Biochemist: Our starting design is a 67-residue minibinder against a chromosomal replication initiator protein DnaA domain-containing protein from Alphaproteobacteria.

Target: MSTRSPQIPLDLVPKPDLGSGSFQYASSNAEARRALERSEWANNTLAIVGPKGCGKTHLGHIWSVENDAISLDGRDVFVPKKEWKYRALWIDNAAEADEFTLFTLINMAISGDLQALLLTDMMPPVSWNVQIPDLHSRLRNVQIARIEEPDDNLLTGILLKIFKDRGLKVSDSLISYLLTNTERSVGALRSLIVELDEAAAIEKINVTRSFASKYLQNKRG

Starting binder: PSKAEQIAQLREEHEDTLEVFSDDHKNSLKRAAGDEDGTRRIHKFNVAFKAHADRLLLAAIAEVRAQ

Predicted starting complex, target first:
């Protein structure tokens, strides 16, 4: 029951949304989801890597709430803080973190002075171009879970599910238009559909390809 | 708070940061016990970490003084 296979391709019944901006369960993120569900990581450190918009930050947020973790943006990480000891930490944009501090936090995870260290970024840790050689060596050994880019079949199924759940009948041309002309991420597409539905409801019209095209052209300015 | 109070707070935070580095240094030395080259690298990196923290403190103090 706890591990529903995302390889049920014709059954578009993913796990229910669990709150605002609900995370979309799919085969493309199954590796990351499984890694986060485990109680132990090698050296208490895990990196989730994947393309922009793939759900890394959403998963990091979910994990942080479940584990009472301190959530950090790597761009704001300059020195280790005394109050971080024995806590779970999540660093988003981890490649941007101060290298001395990142090295220290990884060492603390190894020694058990952190409960867990979760790192999220677009590229795998070995690709972060760090200058400190011992940090480079540490990063080579960080356990990695990848999120893949969703393919057209997955995105099409998700779009159809979202429209169906909102009671909207839509054309194949609208689906094709959205896949071709918008960001190819589940989260971005879900948010866009909500925007389109709400905008169309205000004008009391159907969500058509023509409407979506006009909406997106106006949004781009 | 006054500039003097802000600088005092920065120095206190710096002392806490140095304590974190000191604890990490001790744990790193334990992990490297018996590895002479590893121990040498750990000492070099500890010096570098302290210098890095000092640079950040001095920059923060300079920012306060420029207000």
């Amino acid at each position: 029951m706890s591990t529903r296979s995302p390889q049920i391709p014709l059954d578009l019944v993913p796990k229910p949304d669990l709150g605002s901006g609900s995370f979309q369960y799919a085969s493309s993120n199954a590796e990351a989801r499984r890694a986060l569900e485990r109680s132990e990581w090698a050296n208490n450190t895990l990196a989730i890597v994947g393309p922009k918009g793939c759900g890394k930050t959403h998963l990091g947020h979910i994990w942080s709430v479940e584990n009472d973790a301190i959530s950090l943006d790597g761009r704001d990480v300059f020195v280790p803080k005394k109050e971080w000891k024995y806590r779970a930490l999540w660093i988003d944009n981890a490649a941007e973190a101060d290298e001395f501090t990142l090295f220290t936090l990884i060492n603390m995870a190894i020694s058990g002075d952190l409960q867990a260290l979760l790192l999220t970024d677009m590229m795998p840790p070995v690709s972060w171009n760090v200058q400190i050689p011992d940090l480079h060596s540490r990063l080579r050994n960080v356990q990695i879970a990848r999120i893949e880019e969703p393919d057209d079949n997955l995105l099409t199924g998700i779009l159809l599910k979202i429209f169906k759940d909102r009671g909207l009948k839509v054309s194949d041309s609208l689906i094709s238009y959205l896949l071709t002309n918008t960001e190819r991420s589940v989260g971005a597409l879900r948010s866009l559909i909500v925007e389109l539905d709400e905008a169309a409801a205000i004008e009391k019209i159907n969500v058509t390809r023509s409407f979506a095209s006009k909406y997106l052209q106006n949004k781009r300015g | 708070p006054s500039k003097a109070e802000q600088i005092a707070q920065l120095r206190e935070e710096h002392e806490d940061t140095l304590e974190v580095f000191s604890d990490d240094h001790k744990n790193s030395l334990k992990r490297a016990a018996g590895d002479e080259d590893g121990t040498r690298r750990i000492h070099k990196f500890n010096v570098a970490f302290k210098a890095h923290a000092d640079r950040l403190l001095l920059a923060a103090i300079a920012e306060v003084r420029a207000q």

How does it sit?

Structural biologist: Every structure and binding effect here is computed rather than measured. Two binder helices meet the target. On helix 1, T17, V20 and F21 gather around the target's loop residue P80, while E19 and D23 pair with target K82 and K85. On helix 2, A48, F49 and H52 surround target F100, and F45 reaches target I132 and D134.

Biochemist: On helix 1, binder N27 rests against target S111 and hydrogen-bonds to D113. Quick check on N27L: gain, loss, or wash?

Structural biologist: A large predicted loss, with no reliable placement of the binder. Leucine cannot form that hydrogen bond and probably suits this polar patch poorly. The starting design remains our reference, the best so far.

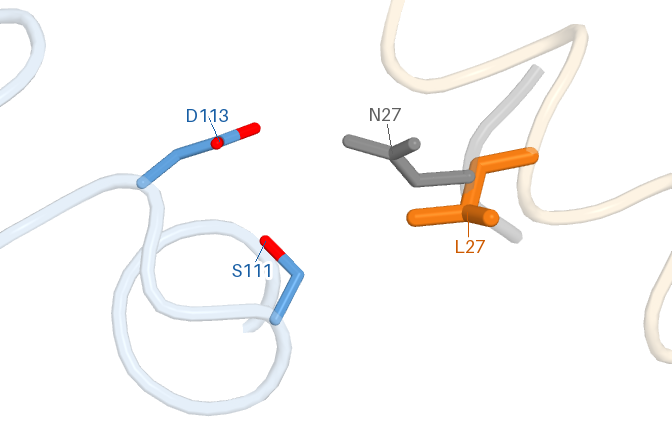
N27L beside target S111 and D113, with the old side chain gray, the new one orange and target residues blue. These views use one predicted model apiece and draw its polar contacts as dashes; only those that persist from model to model count as bonds in the text.

Biochemist: Binder D16 touches target K82, and V20 touches P80 and K82. Would binding be better or worse after D16Q/V20F?

Structural biologist: Much worse, the prediction says, and the binding mode is unresolved. Phenylalanine may crowd the loop, but the two changes cannot be separated.

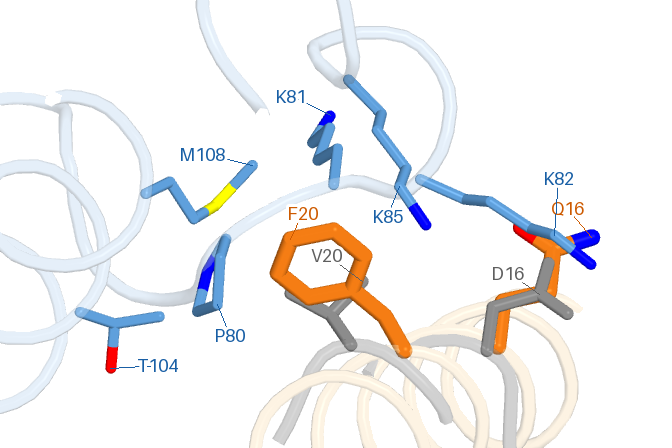
D16Q/V20F with target P80, K81, K82, K85, T104 and M108.

Biochemist: N27R/H52L replaces the binder's hydrogen-bond partners for target D113 and D98, respectively. Is it worth pursuing?

Structural biologist: No, it should bind far worse, and no convincing complex emerges. Disturbing both polar contacts could explain that, though either change might suffice.

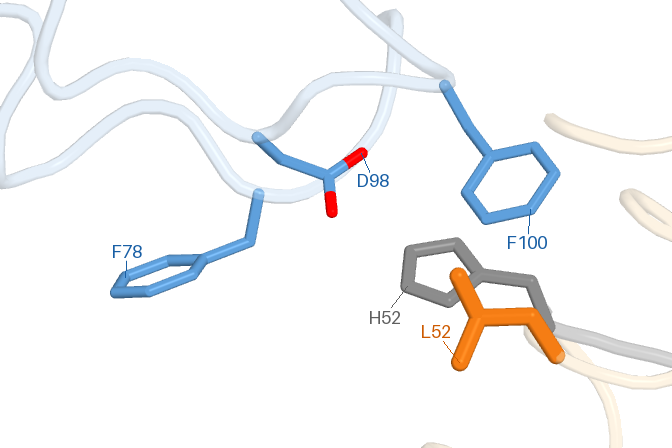
H52L laid onto the earlier design's pose, with target F78, D98 and F100.

Biochemist: Would N27H, at that spot facing target S111 and D113, bind any differently from the reference?

Structural biologist: Yes, more weakly in the model. Histidine only grazes D113. Being polar seems insufficient here, perhaps because the ring cannot reproduce asparagine's geometry.

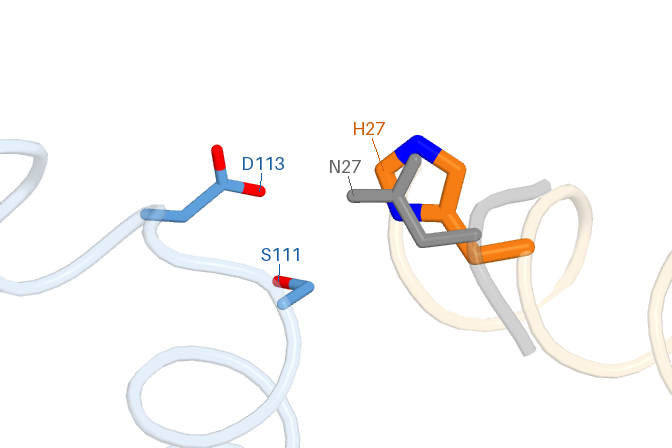
N27H with target S111 and D113.

Biochemist: On helix 1, D16 lies against target K82 and S28 just brushes target N107. Would you expect D16E/S28Y to loosen the hold?

Structural biologist: No, the predicted hold is about the same. E16 forms a salt bridge with K82, and Y28 lies against N107 and M108. The binder shifts: F21 gains target K81 and K82, and D24 pairs with K85, but T17 leaves V79 and P80, and E19 loses its bridge. These may cancel out, and we keep the reference.

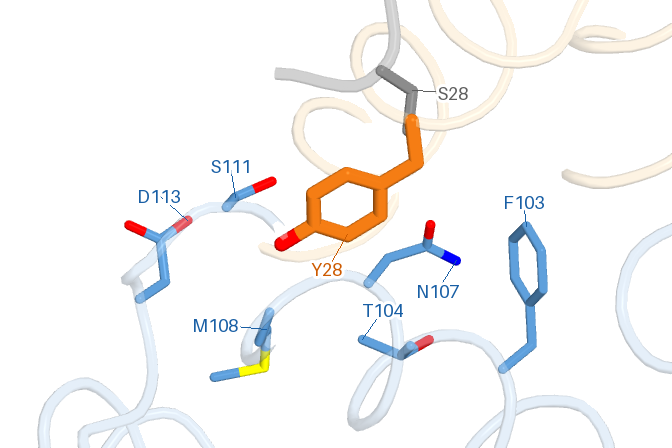
S28Y with target F103, T104, N107, M108, S111 and D113.

Biochemist: N27Y replaces the binder's asparagine beside target S111 and D113. Gain, loss, or wash?

Structural biologist: A predicted loss. Tyrosine keeps S111 but loses the D113 hydrogen bond, while binder F49 replaces F21 against target P80. Together, the substitutions suggest that a compact amide fits here best.

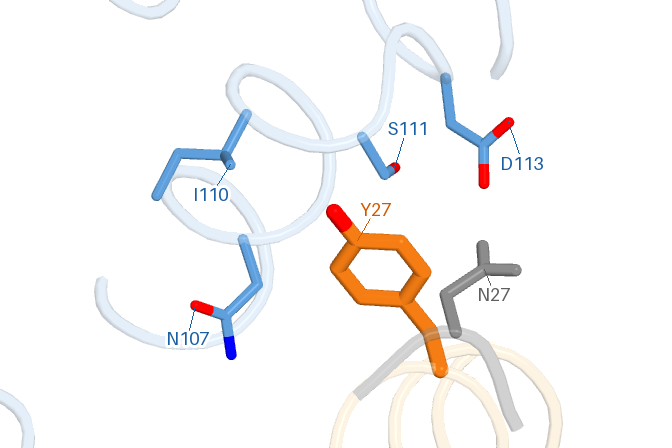
N27Y with target N107, I110, S111 and D113.

Biochemist: Binder E19 forms a salt bridge with target K82. Better or worse after E19H?

Structural biologist: Worse, by the prediction. H19 finds no lasting target contact. The lost charge pair might matter, or histidine itself may be unfavorable at this helical position.

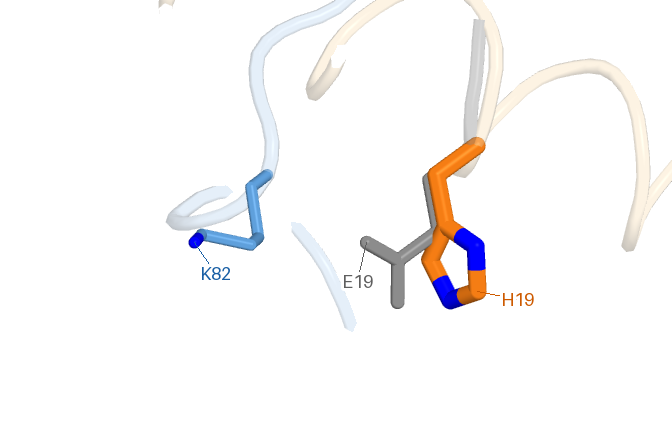
E19H with target K82.

Biochemist: Binder H52 touches target F100 and hydrogen-bonds to D98. Is the H52F mutant worth pursuing?

Structural biologist: No, its computed binding is far worse, with no dependable pose. Phenylalanine keeps a ring but lacks histidine's nitrogens, suggesting that this position needs a polar partner for D98.

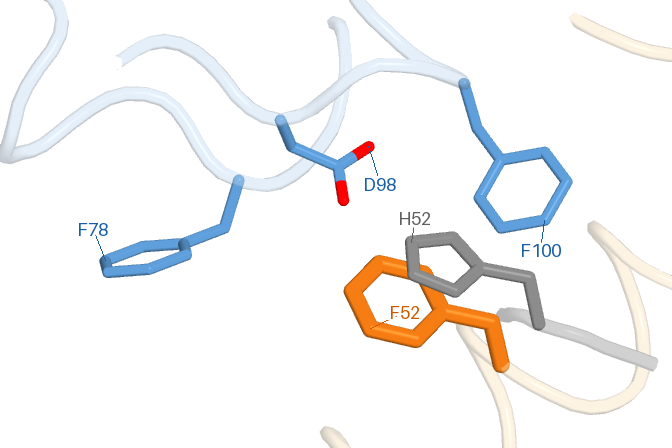
H52F with target F78, D98 and F100.

Biochemist: Would D16G, removing a helix 1 side chain that meets target K82, alter binding?

Structural biologist: Yes, it is predicted to bind more strongly, and becomes the reference. G16 scarcely reaches K82, binder F49 gains target P80, and F45 loses target I132. Those contacts don't readily explain the gain.

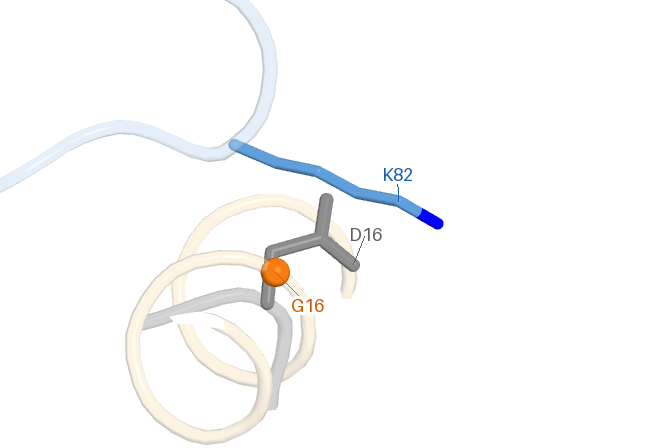
D16G with target K82.

Biochemist: Binder R31, on helix 1, sits near target R138, another positive charge. Would R31P loosen the hold?

Structural biologist: Yes, the modelled hold loosens greatly. P31 makes no consistent contact, although binder L29 gains target F103 and F45 regains I132. Proline probably distorts the helix, outweighing any relief from repulsion.

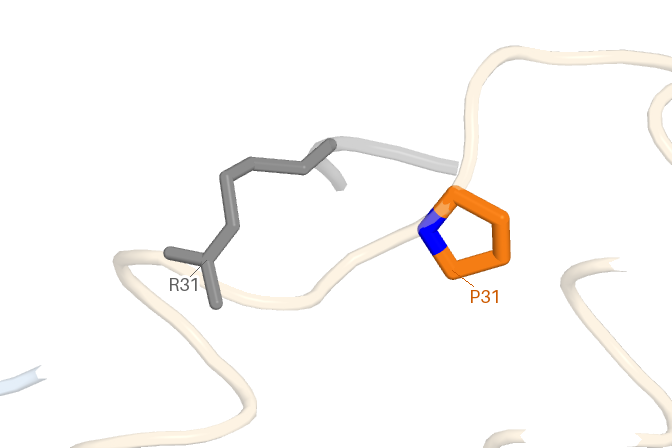
R31P with the old binder laid onto the new pose and no target residue close enough to draw.

Biochemist: On helix 2, binder L56 leans on target F78. Is L56V a gain, loss, or wash?

Structural biologist: A predicted gain, so the reference now carries D16G/L56V. Valine touches both F78 and V79. Its shorter, branched side chain may fit this hydrophobic stretch of loop more closely.

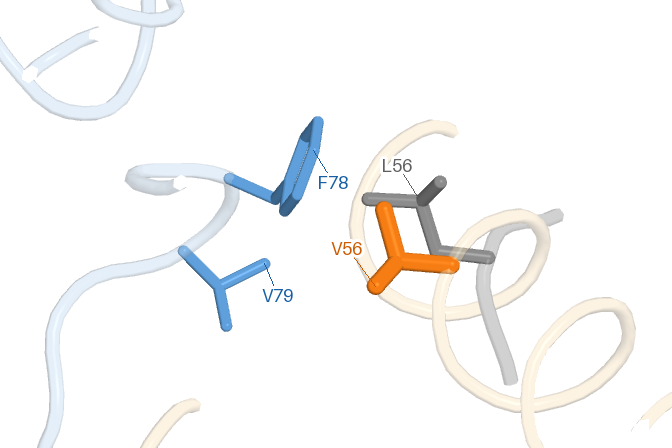
L56V with target F78 and V79.

Biochemist: Binder V20 now contacts target P80, K82 and M108, while A48 meets F100. Better or worse after V20W/A48W?

Structural biologist: Far worse in the prediction, without a credible bound arrangement. Tryptophan may be too bulky at either site. Both mutants with an aromatic at position 20 fare badly, but neither isolates it.

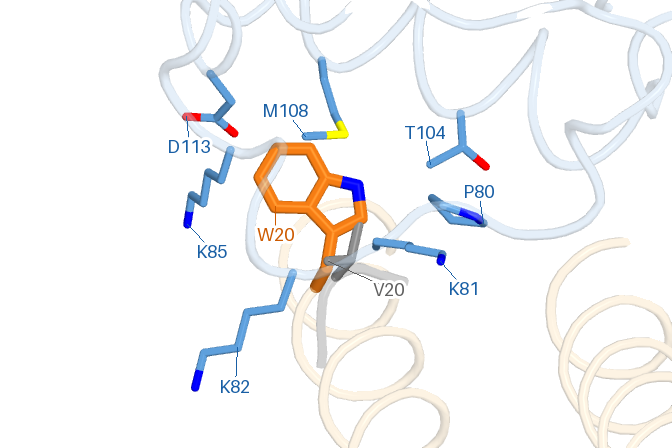
V20W laid onto the earlier design's pose, with target P80, K81, K82, K85, T104, M108 and D113.

Biochemist: Binder E19 still pairs with target K82. Is E19G worth pursuing?

Structural biologist: Not for binding, which is predicted to be about unchanged, so E19 stays. Glycine has no stable target contact. The bridge thus looks dispensable in this reference, and the E19H penalty may reflect histidine itself or the earlier background.

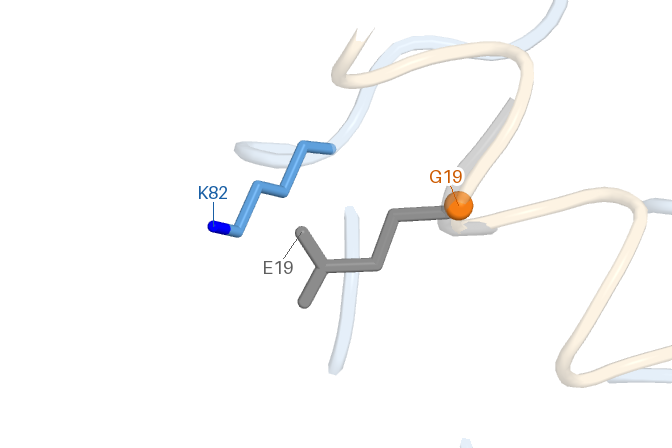
E19G with target K82.

Biochemist: On helix 2, F49 contacts target P80 and F100, and A53 skims target V79. Would F49I/A53L bind any differently?

Structural biologist: Yes, far more weakly as modelled, and its placement is uncertain. Leucine might crowd V79, or branched isoleucine might fit poorly beside F100. The pair doesn't distinguish these possibilities.

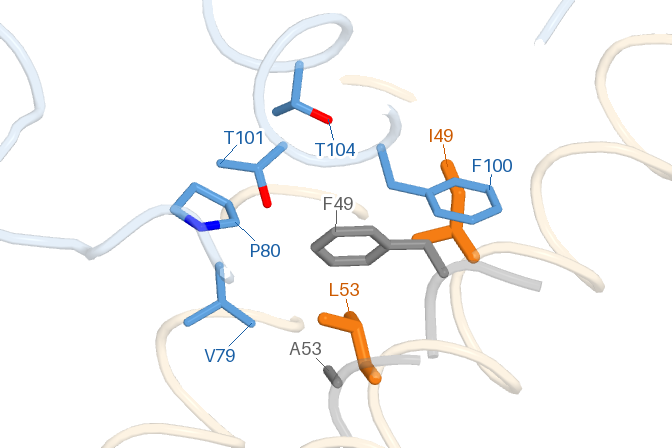
F49I/A53L with target V79, P80, F100, T101 and T104.

Biochemist: Also on helix 2, R41 forms a salt bridge with target D134, and A48 sits against target F100. Would R41L/A48L loosen the hold?

Structural biologist: Yes, sharply, according to the prediction, leaving no trustworthy pose. Losing the charge pair and crowding F100 are both plausible causes. Again, position 48 grows only alongside another change.

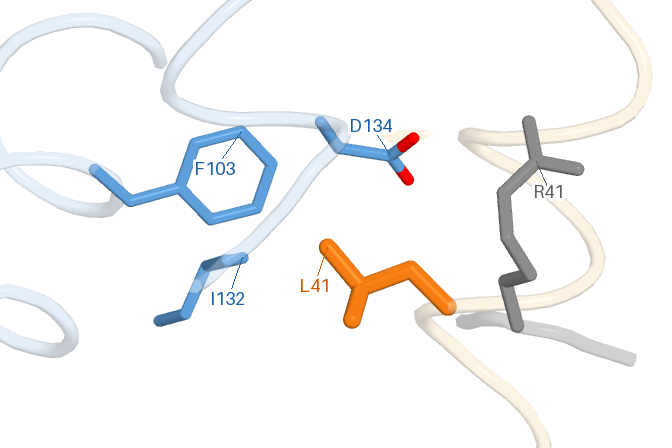
R41L laid onto the earlier design's pose, with target F103, I132 and D134.

Biochemist: Binder F49 touches target P80 and F100, and V56 touches F78 and V79. Quick check on F49A/V56K: gain, loss, or wash?

Structural biologist: A computed gain, and both changes enter the reference. A49 keeps F100 but gives up P80, while K56 retains F78 and V79, presumably through its hydrocarbon stem. Less bulk at 49 may let the helix settle better, but neither change can be credited alone.

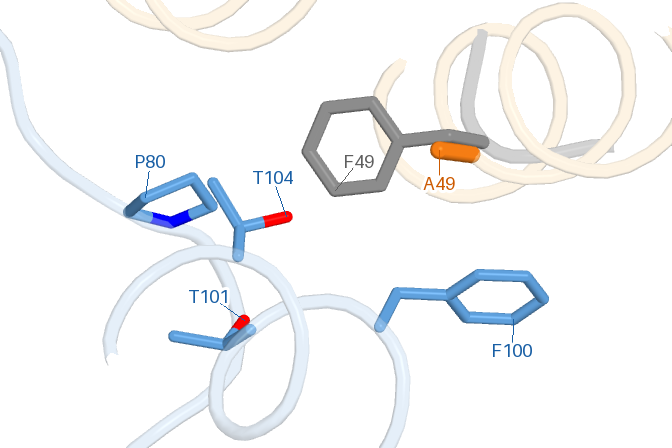
F49A with target P80, F100, T101 and T104.

Biochemist: Which design ranks highest overall?

Structural biologist: The one carrying D16G/F49A/L56K relative to the start, with far better predicted binding.

Its sequence: PSKAEQIAQLREEHEGTLEVFSDDHKNSLKRAAGDEDGTRRIHKFNVAAKAHADRKLLAAIAEVRAQ

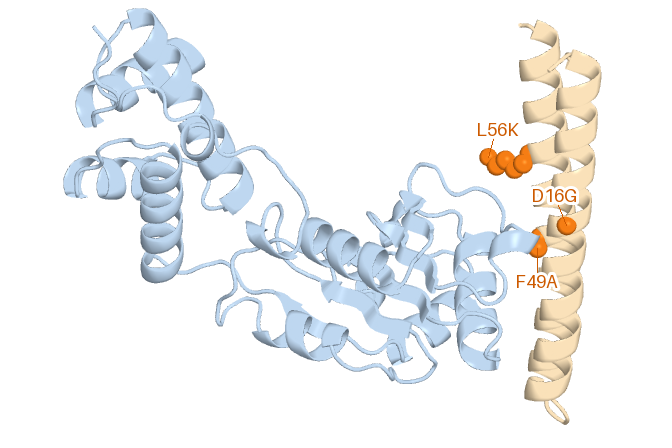
The whole final complex, with the target pale blue, the binder pale orange and the side chains that differ from the start as orange spheres.

Biochemist: So what does this target want from a binder?

Structural biologist: The predictions favor close nonpolar packing bordered by well-matched polar groups. Binder T17, V20 and F21 cover target P80, with T17 also hydrogen-bonding to its backbone. Aromatic F45 and small A48 and A49 meet target F100. Position 56 supplies an aliphatic surface for target F78 and V79, from valine or, alongside A49, lysine.

Histidine is favored at binder 52, where it hydrogen-bonds to target D98 and the F78 backbone. Binder D23 and R41 offer opposite charges to target K85 and D134, and D24 hydrogen-bonds to N107, though none of those three is changed alone. Glycine is preferred to aspartate at 16, and E19's bridge appears optional. Asparagine outranks every replacement tried at 27, although it is not among the final design's main contacts.

The predictions argue against proline at binder 31, histidine at 19 and a purely hydrophobic residue at 52. More tentatively, since the evidence comes from paired changes, they disfavor added bulk at 20, 48 and 53.